# Reading the interface between a minibinder and a bacterial FMN-binding protein

The surface covered by this binder is a patchwork. An arginine projects from one helix, neighboring strands offer aromatic and small polar side chains, and the surrounding loops carry serines, an aspartate and a second arginine. It belongs to a bacterial flavin reductase domain-containing protein, an FMN-binding protein.

Target sequence: MSLSGTAIEPSRFREALGHYASGITVVASQVDGEPIGFTCQSFHSVSMSPPLVSFSVMASSGSYPGIRRAGRFVVNILSDEQVAISNQFARSGTDKWHGVEWRESPLGNPIIAGSLHWLDCEIHAEHAAGDHLIVIGEVKALDLQDALATQPLLYFKGQYRSIAAHDAA

The binder was an 87-residue miniprotein that met this surface with helices 1, 3 and 4 and its C-terminal tail.

Starting design: GPLTNKEIYQISGKQLYDFVAEFLNFSPEVKKEFDEKYEGFMKFLEDNGEDFAKAYKALEEFKMFVEDNASPEDGGKYFYFMIIFFN

Here is the predicted structure of the unmutated complex.
């Protein structure tokens, strides 16, 4: 409990957030033939009509200025076979695209091979929220017909996880 | 009011510094160098923090120091922090 009534200790905040299990994505775009992308856990649905999704990104992000300039991005929902992809796109100061197989989405964004599904977006809005920006994308195309046989990559308490196989009750 | 570019980068650097100080296990020699790099980074931003390219490069260099020196045992903690807070 905060003695000031408003202060939340950063370590306790991070720990609490780690208890919210999520998928993992790579948000990607392309500017002048140069792919851009980063690993993103903050992906969420926003609206059905129009179909909107969101992610948040540090205001100091190295990746987002290029994505903003492009005005478009694809969300690559990662499969449980893509831990290496997740780690690669989370690193700073590297060629994130080294050895990465991808193809263009309808809007020209990089769809990463092996992804579970993808959502192709135009930037709809951007909102400042403390030290982050909340970015809203309008979904223009998505992959409902690519029935990949893989499970989603999950993230829980700082660790990658997989869906366990269980018998039906 | 809205944060200036300098303030954004100072916040980012402090968050990384505090995370590392609390959760990563640097040797005494690496810890000393880490503290010196943080002090240098913050001082650099006082003079240069409104220049986006310079602030961005300085923060990237500070992040790279942390990535290069994190032990294997600490790798998961660092990725968690980067994925959640440094997208």
């Amino acid at each position: 409990m905060s003695l000031s009534g408003t202060a939340i200790e950063p370590s306790r905040f991070r720990e609490a957030l780690g208890h919210y299990a999520s998928g993992i994505t790579v948000v990607a775009s392309q500017v002048d033939g140069e792919p851009i992308g980063f690993t993103c856990q903050s992906f969420h649905s926003v609206s059905m009509s129009p179909p909107l999704v969101s992610f948040s990104v540090m205001a100091s992000s190295g990746s987002y200025p290029g994505i903003r300039r492009a005005g478009r991005f694809v969300v690559n929902i990662l499969s449980d076979e893509q831990v290496a992809i997740s780690n690669q796109f989370a690193r700073s100061g590297t060629d994130k695209w080294h050895g990465v197989e991808w193809r263009e989405s309808p809007l020209g964004n990089p769809i990463i091979a092996g992804s579970l599904h993808w959502l192709d977006c135009e930037i709809h809005a951007e909102h400042a929220a403390g030290d982050h920006l909340i970015v809203i994308g309008e979904v223009k195309a998505l992959d409902l017909q690519d029935a990949l046989a893989t499970q989603p990559l999950l993230y829980f308490k700082g660790q990658y996880r997989s869906i366990a196989a269980h018998d039906a009750a | 009011g809205p944060l200036t570019n300098k303030e954004i980068y100072q916040i980012s650097g402090k968050q990384l510094y505090d995370f590392v100080a609390e959760f990563l296990n640097f040797s005494p020699e690496v810890k000393k160098e880490f503290d010196e790099k943080y002090e240098g980074f913050m001082k650099f931003l006082e003079d240069n923090g409104e220049d986006f390219a310079k602030a961005y490069k300085a923060l990237e260099e500070f992040k790279m120091f942390v990535e290069d020196n994190a032990s294997p045992e600490d790798g998961g903690k660092y990725f968690y922090f980067m994925i959640i807070f440094f997208n």

Nothing here was measured in an experiment: all structures and binding effects are computational predictions. Each mutant was made from the running best, initially the starting design, and compared with it.

1. E22I replaced a helix 1 glutamate that formed a hydrogen bond with target S11 and a salt bridge with target R14. Under this substitution, predicted binding was worse. The mutant could not be placed reliably on the target. A greasy, β-branched side chain may be a poor neighbor for these polar residues, and the starting design stayed.

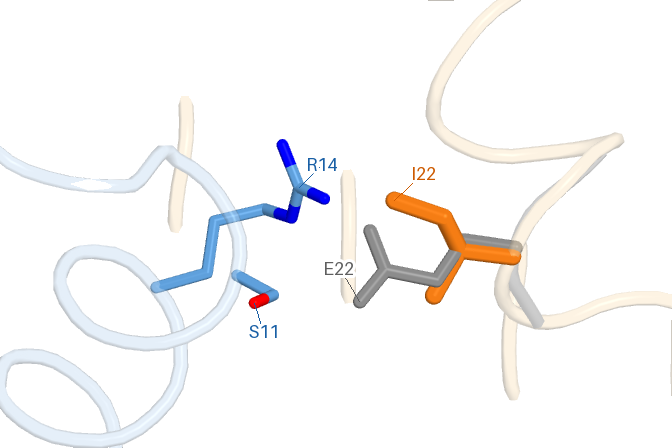
E22I beside target S11 and R14, laid onto the earlier design's pose, with the old side chain gray, the new one orange and target residues blue. The close-ups each come from a single predicted structure, whose polar contacts are dashed; some don't hold up in repeat predictions, and the text doesn't count them.

2. M82S shortened a helix 4 methionine that only grazed target A90 and S92. It was predicted to be unfavorable for binding and was dropped. No dependable pose emerged, and such slight contact does not explain the loss, though the methionine may have supported the binder's own fold.

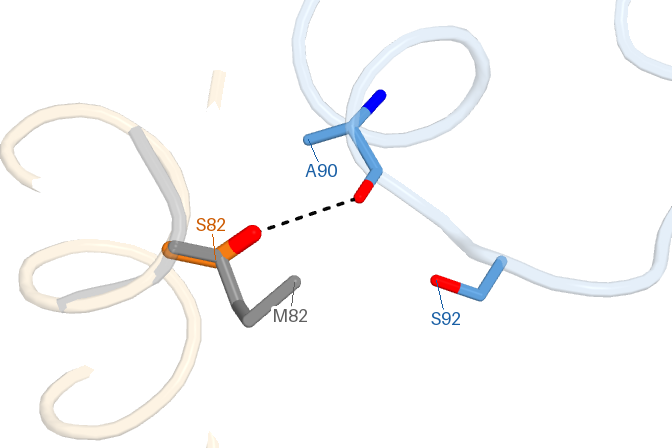
M82S with target A90 and S92.

3. F19Q and F81W changed two phenylalanines, on helices 1 and 4, that lay against target R14. The mutant showed essentially no change in predicted affinity and was not kept. Both new side chains still rested on R14, suggesting some freedom in what flanks it. Elsewhere, binder L3 reached target G130 and D131, while binder Y80 lost its hydrogen bond to the R14 backbone.

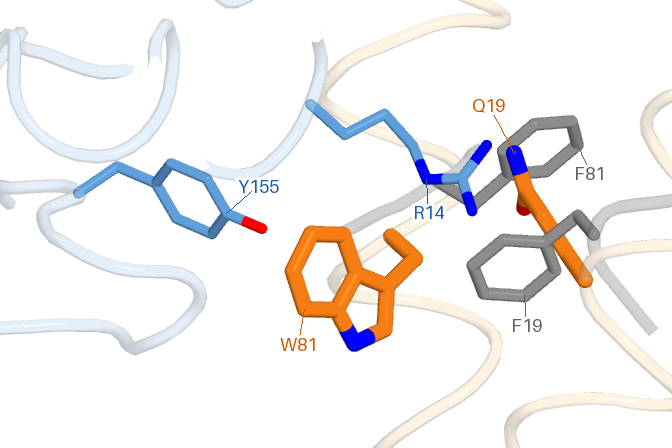
F81W and F19Q with target R14 and Y155.

4. E67M replaced a helix 3 glutamate that sat against target S92 and hydrogen-bonded to its side chain and backbone. Calculations indicated that it was neutral toward complex formation, so E67 stayed. The methionine leaned on target R91, and binder K63 lost its own bond to S92. New packing may have offset the missing hydrogen bonds.

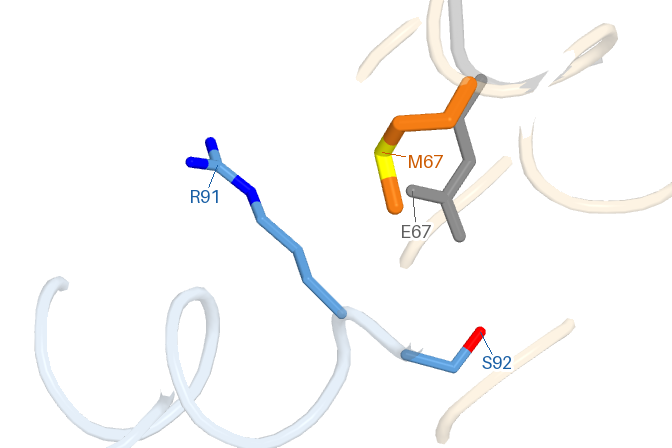
E67M with target R91 and S92.

5. F23Y and F81M altered the binder rings touching target S11 and R14, respectively. With both in place, modelled binding was about the same, and neither was kept. Y23 only brushed S11 and R14, and M81 scarcely reached R14, so the original ring contacts probably contributed little.

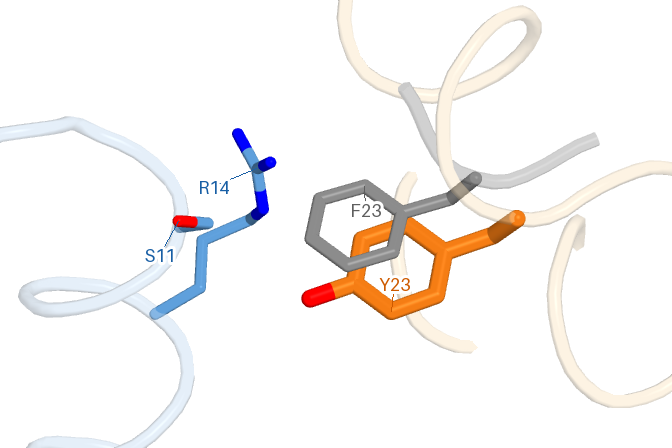
F23Y with target S11 and R14.

6. F79Y and I83L both fell on helix 4, where F79 contacted target A90 and R91, and I83 contacted target T39, A90 and Y155. The pair was computed to be roughly neutral for binding and was not carried forward. Its pose was uncertain, making this weak evidence that either site accepts the new side chain.

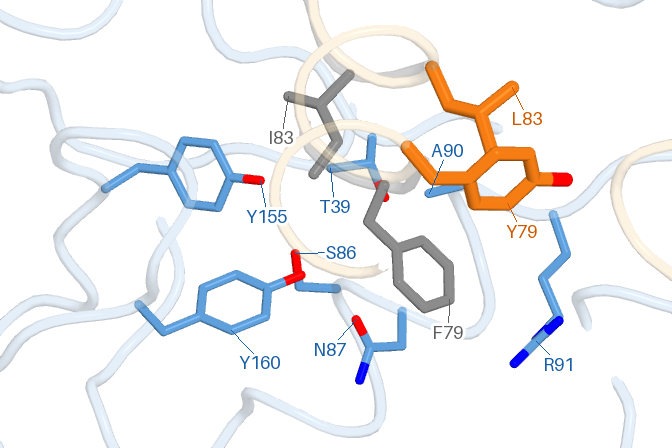
I83L and F79Y, laid onto the earlier design's pose, with target residues including T39, A90, R91 and Y155.

7. Y9G removed a helix 1 ring resting on target S60, and I11K put a charge on a residue at the very edge of contact with target D131. The result was a loss in predicted affinity, with no trustworthy pose, and the pair was discarded. Glycine removes packing and tends to loosen helices, but the lysine could also be responsible.

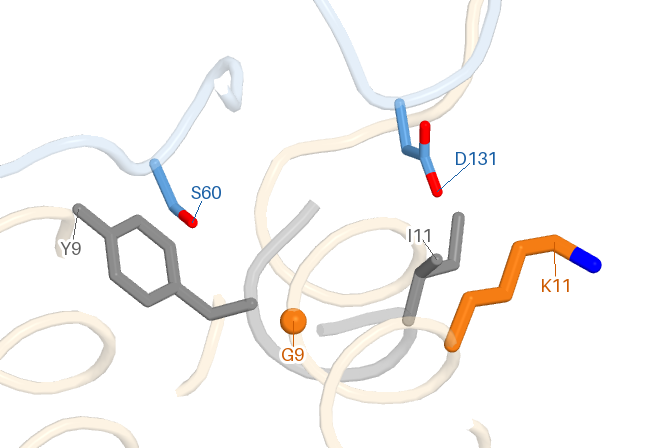
Y9G and I11K with target S60 and D131.

8. F19A trimmed a ring lying on target R14, while L59G removed a helix 3 side chain that skimmed target S60. Calculations indicated that the pair disfavored complex formation, and the starting design remained the running best. The placement was again unreliable. Since glutamine had been tolerated at binder position 19 in mutant 3, the cause may be the deeper truncation or a helix weakened by glycine.

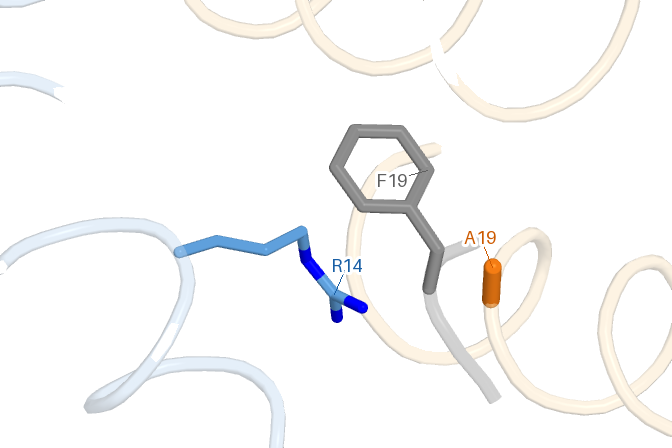
F19A with target R14.

9. F79L exchanged the helix 4 ring against target A90 and R91 for a smaller aliphatic group. Under this substitution, predicted binding was better, and the mutant became the running best. L79 nestled against the target's N87 and R91. Binder M64 reached target G93 and binder F85 gained a backbone hydrogen bond to target H132, although binder E22 lost its salt bridge. Leucine may have let the neighboring helices settle more comfortably.

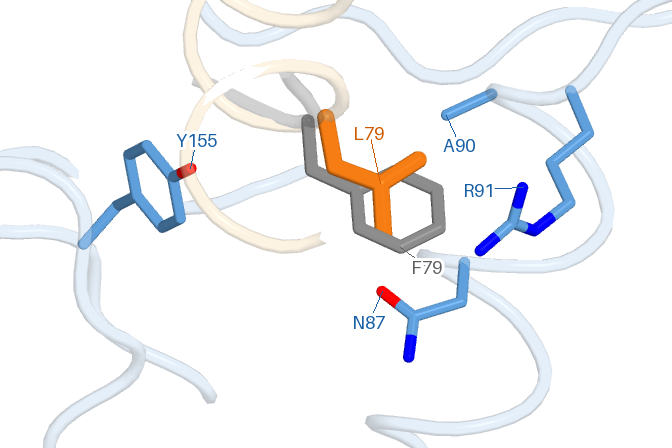
F79L with target N87, A90, R91 and Y155.

10. Q15F and N87F made two polar binder residues aromatic. Q15 had hydrogen-bonded to target D131, while the binder's terminal N87 touched target F38 and bonded to the backbones of S56 and M58. The pair was predicted to be strongly unfavorable for binding and was rejected. No convincing pose was found. Phenylalanine cannot supply those side-chain hydrogen bonds and may have crowded either site.

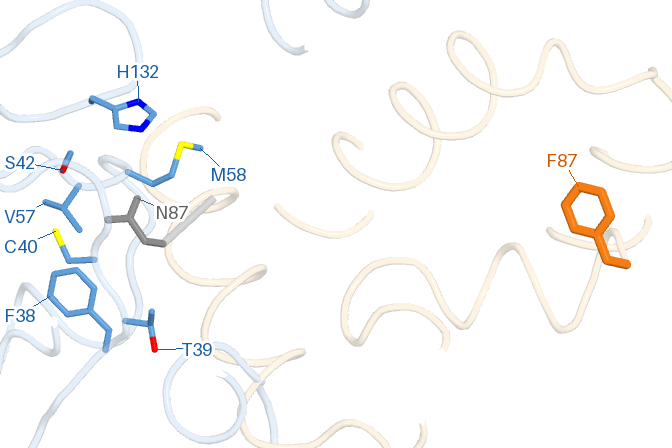
Binder N87F, laid onto the earlier design's pose, with target residues including F38, V57, M58 and H132.

11. Y56S shrank a helix 3 residue lying on target G62, and I84V shortened a helix 4 residue against target Q41 and Y155. This mutant showed a large gain in predicted affinity, and both substitutions were carried forward. Binder S56 hardly reached G62, while V84 kept both partners. Binder M64 gained contact with target S92, and the tail lost its bond to the backbone of target S56. Less bulk may have allowed a better fit, though neither substitution can be credited alone.

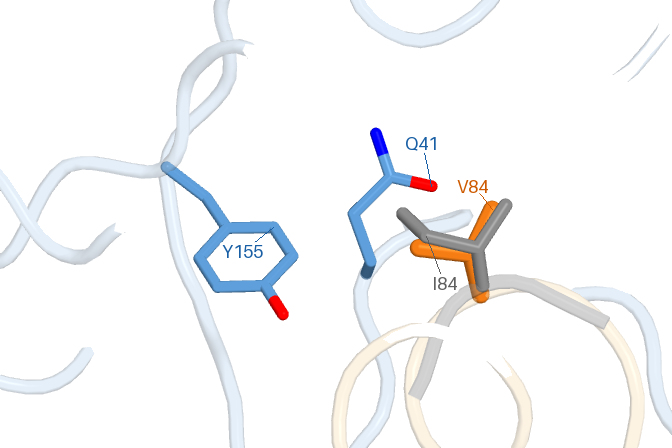
I84V with target Q41 and Y155.

12. E60G and E67Y replaced two helix 3 glutamates that hydrogen-bonded to target S92, with E67 also lying against R91 and S92. Calculations indicated that they strongly disfavored complex formation, so both were dropped. G60 made no lasting contact, Y67 packed against and hydrogen-bonded to target R91, and binder M64 slipped off S92. A more flexible helix, a bulky ring or both may have disturbed the hold on this loop.

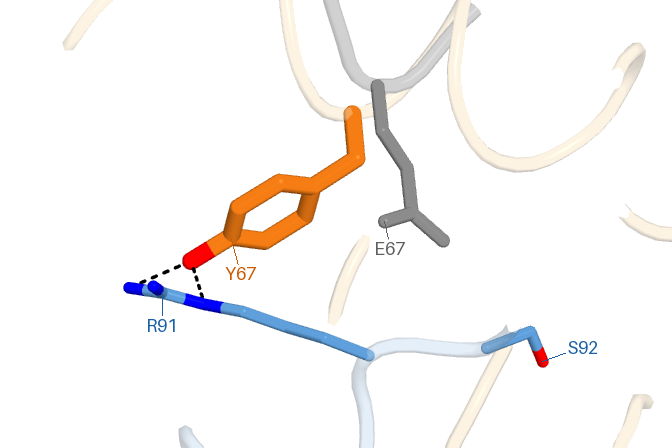
E67Y with target R91 and S92.

13. S12T added a methyl group to the helix 1 serine that hydrogen-bonded to target S60. With this substitution, predicted binding was far worse, and serine stayed. T12 kept the bond and added packing against target M58 and S60, but binder M64 lost contact with target S92, as did binder V84 with target Q41. The methyl may have acted as a wedge, gaining local contacts at the expense of distant ones.

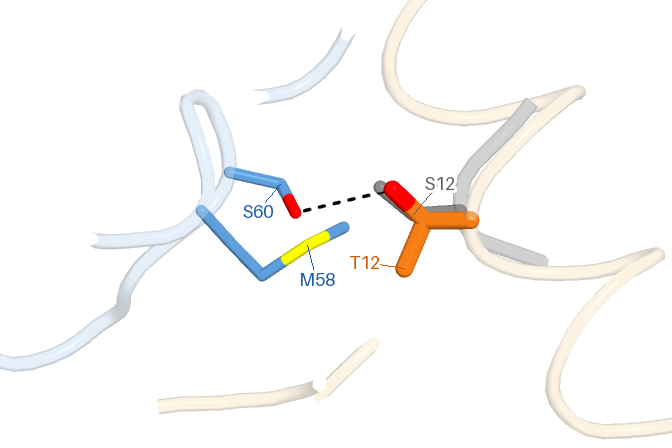
S12T with target M58 and S60.

14. F23E put an acid in place of the helix 1 ring touching target S11. It was predicted to be favorable for binding and joined the running best. Binder E23 and E22 both formed salt bridges with target R14, while binder E67 traded some of its contacts with target S92 for a salt bridge to R91. Charge pairing is the likely benefit, consistent with the neutral result for the mutant carrying uncharged Y23.

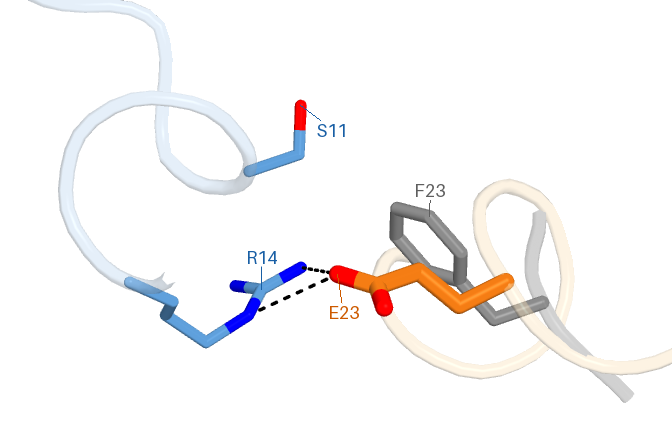
F23E with target S11 and R14.

15. Y9F removed the hydroxyl from the ring on target S60. E67Q neutralized the glutamate that packed and paired with target R91 and bonded to the S92 backbone. The mutant showed a gain in predicted affinity and became the running best. F9 stayed on S60, now joined by binder F52, and Q67 kept everything but the salt bridge. That bridge was apparently dispensable, though the gain cannot be assigned to either substitution.

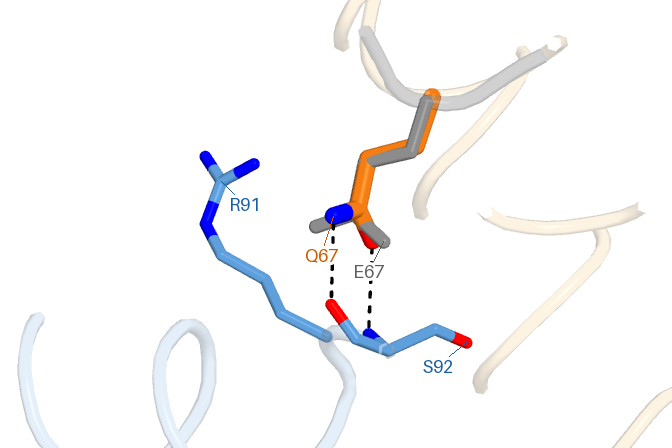
E67Q with target R91 and S92.

16. E22A and E60V removed two binder acids, the first paired with target R14 and the second hydrogen-bonded to target S92. Calculations indicated that they were about neutral toward complex formation, and they were not kept. A22 had no persistent contact, V60 only grazed target S92 and G93, and binder K63 replaced M64 against S92. Binder E23 may have covered for the missing acid, a backup that the E22I mutant lacked.

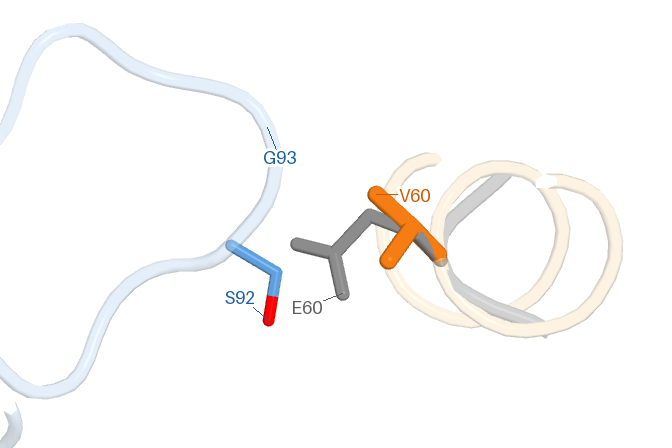
E60V with target S92 and G93.

17. F85T and N87L changed the binder's C-terminal end. F85 lay against target F13, R14 and L17 and made a backbone hydrogen bond to H132, while N87 touched target F38 and V57 and paired backbones with M58. Under these substitutions, modelled binding was worse, and the running best stood. T85 kept the H132 bond but lost the ring's packing, L87 moved to target T39 and A90, and binder F86 took over the M58 bond. Binder I83 also lost T39 and A90. Either the uncovered hydrophobic patch or the rearranged tail could explain the loss.

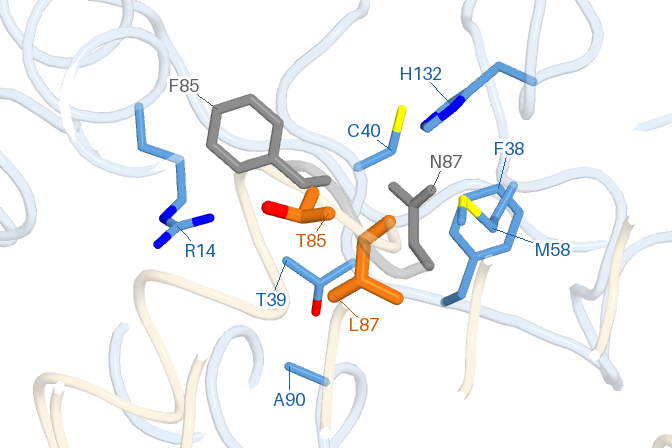
Binder N87L and F85T with target residues including R14, F38, T39, M58, A90 and H132.

The best design overall was mutant 15, carrying Y9F, F23E, Y56S, E67Q, F79L and I84V. Its predicted binding was far better than that of the starting design, and its interface was modelled with confidence.

Final design: GPLTNKEIFQISGKQLYDFVAEELNFSPEVKKEFDEKYEGFMKFLEDNGEDFAKASKALEEFKMFVQDNASPEDGGKYLYFMIVFFN

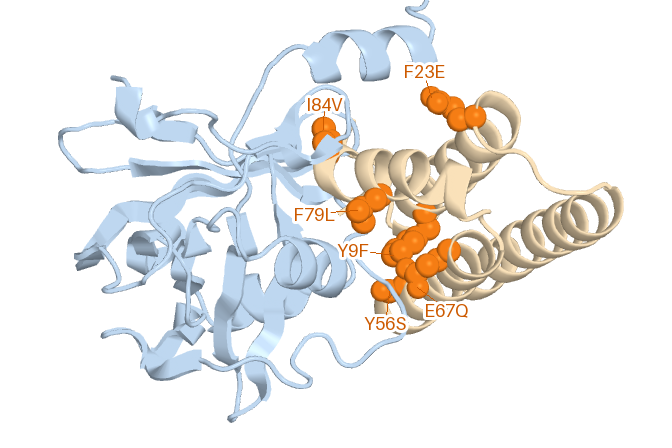
The final complex, with the target pale blue, the binder pale orange and side chains that differ from the start as orange spheres.

For this target, the predictions favor a hydrophobic helix 4 with carefully sized side chains. Binder Y80, which was never varied, hydrogen-bonded to the backbones of target R14 and G18 and joined I83 and V84 around target Y155. Leucine was preferred to phenylalanine at binder position 79, and valine at 84 did well together with serine at 56. At the C-terminal end, the favored combination was a ring at 85 over target F13, R14 and L17 with asparagine at 87 beside target F38 and V57.

Around that center, the predictions favor an acid at binder position 23 facing target R14, a serine at 12 bonding to target S60, and a ring at 9 against the same residue. The best design also kept glutamine at 15 for target D131 and used another at 67 to hold the target's R91–S92 loop without a charge. The predictions argue against extra bulk at binder position 12, serine at 82 and isoleucine at 22, at least with no acid at 23. Paired aromatics at 15 and 87 also fared poorly, as did every mutant that put glycine in a helix, although each glycine came with a second substitution.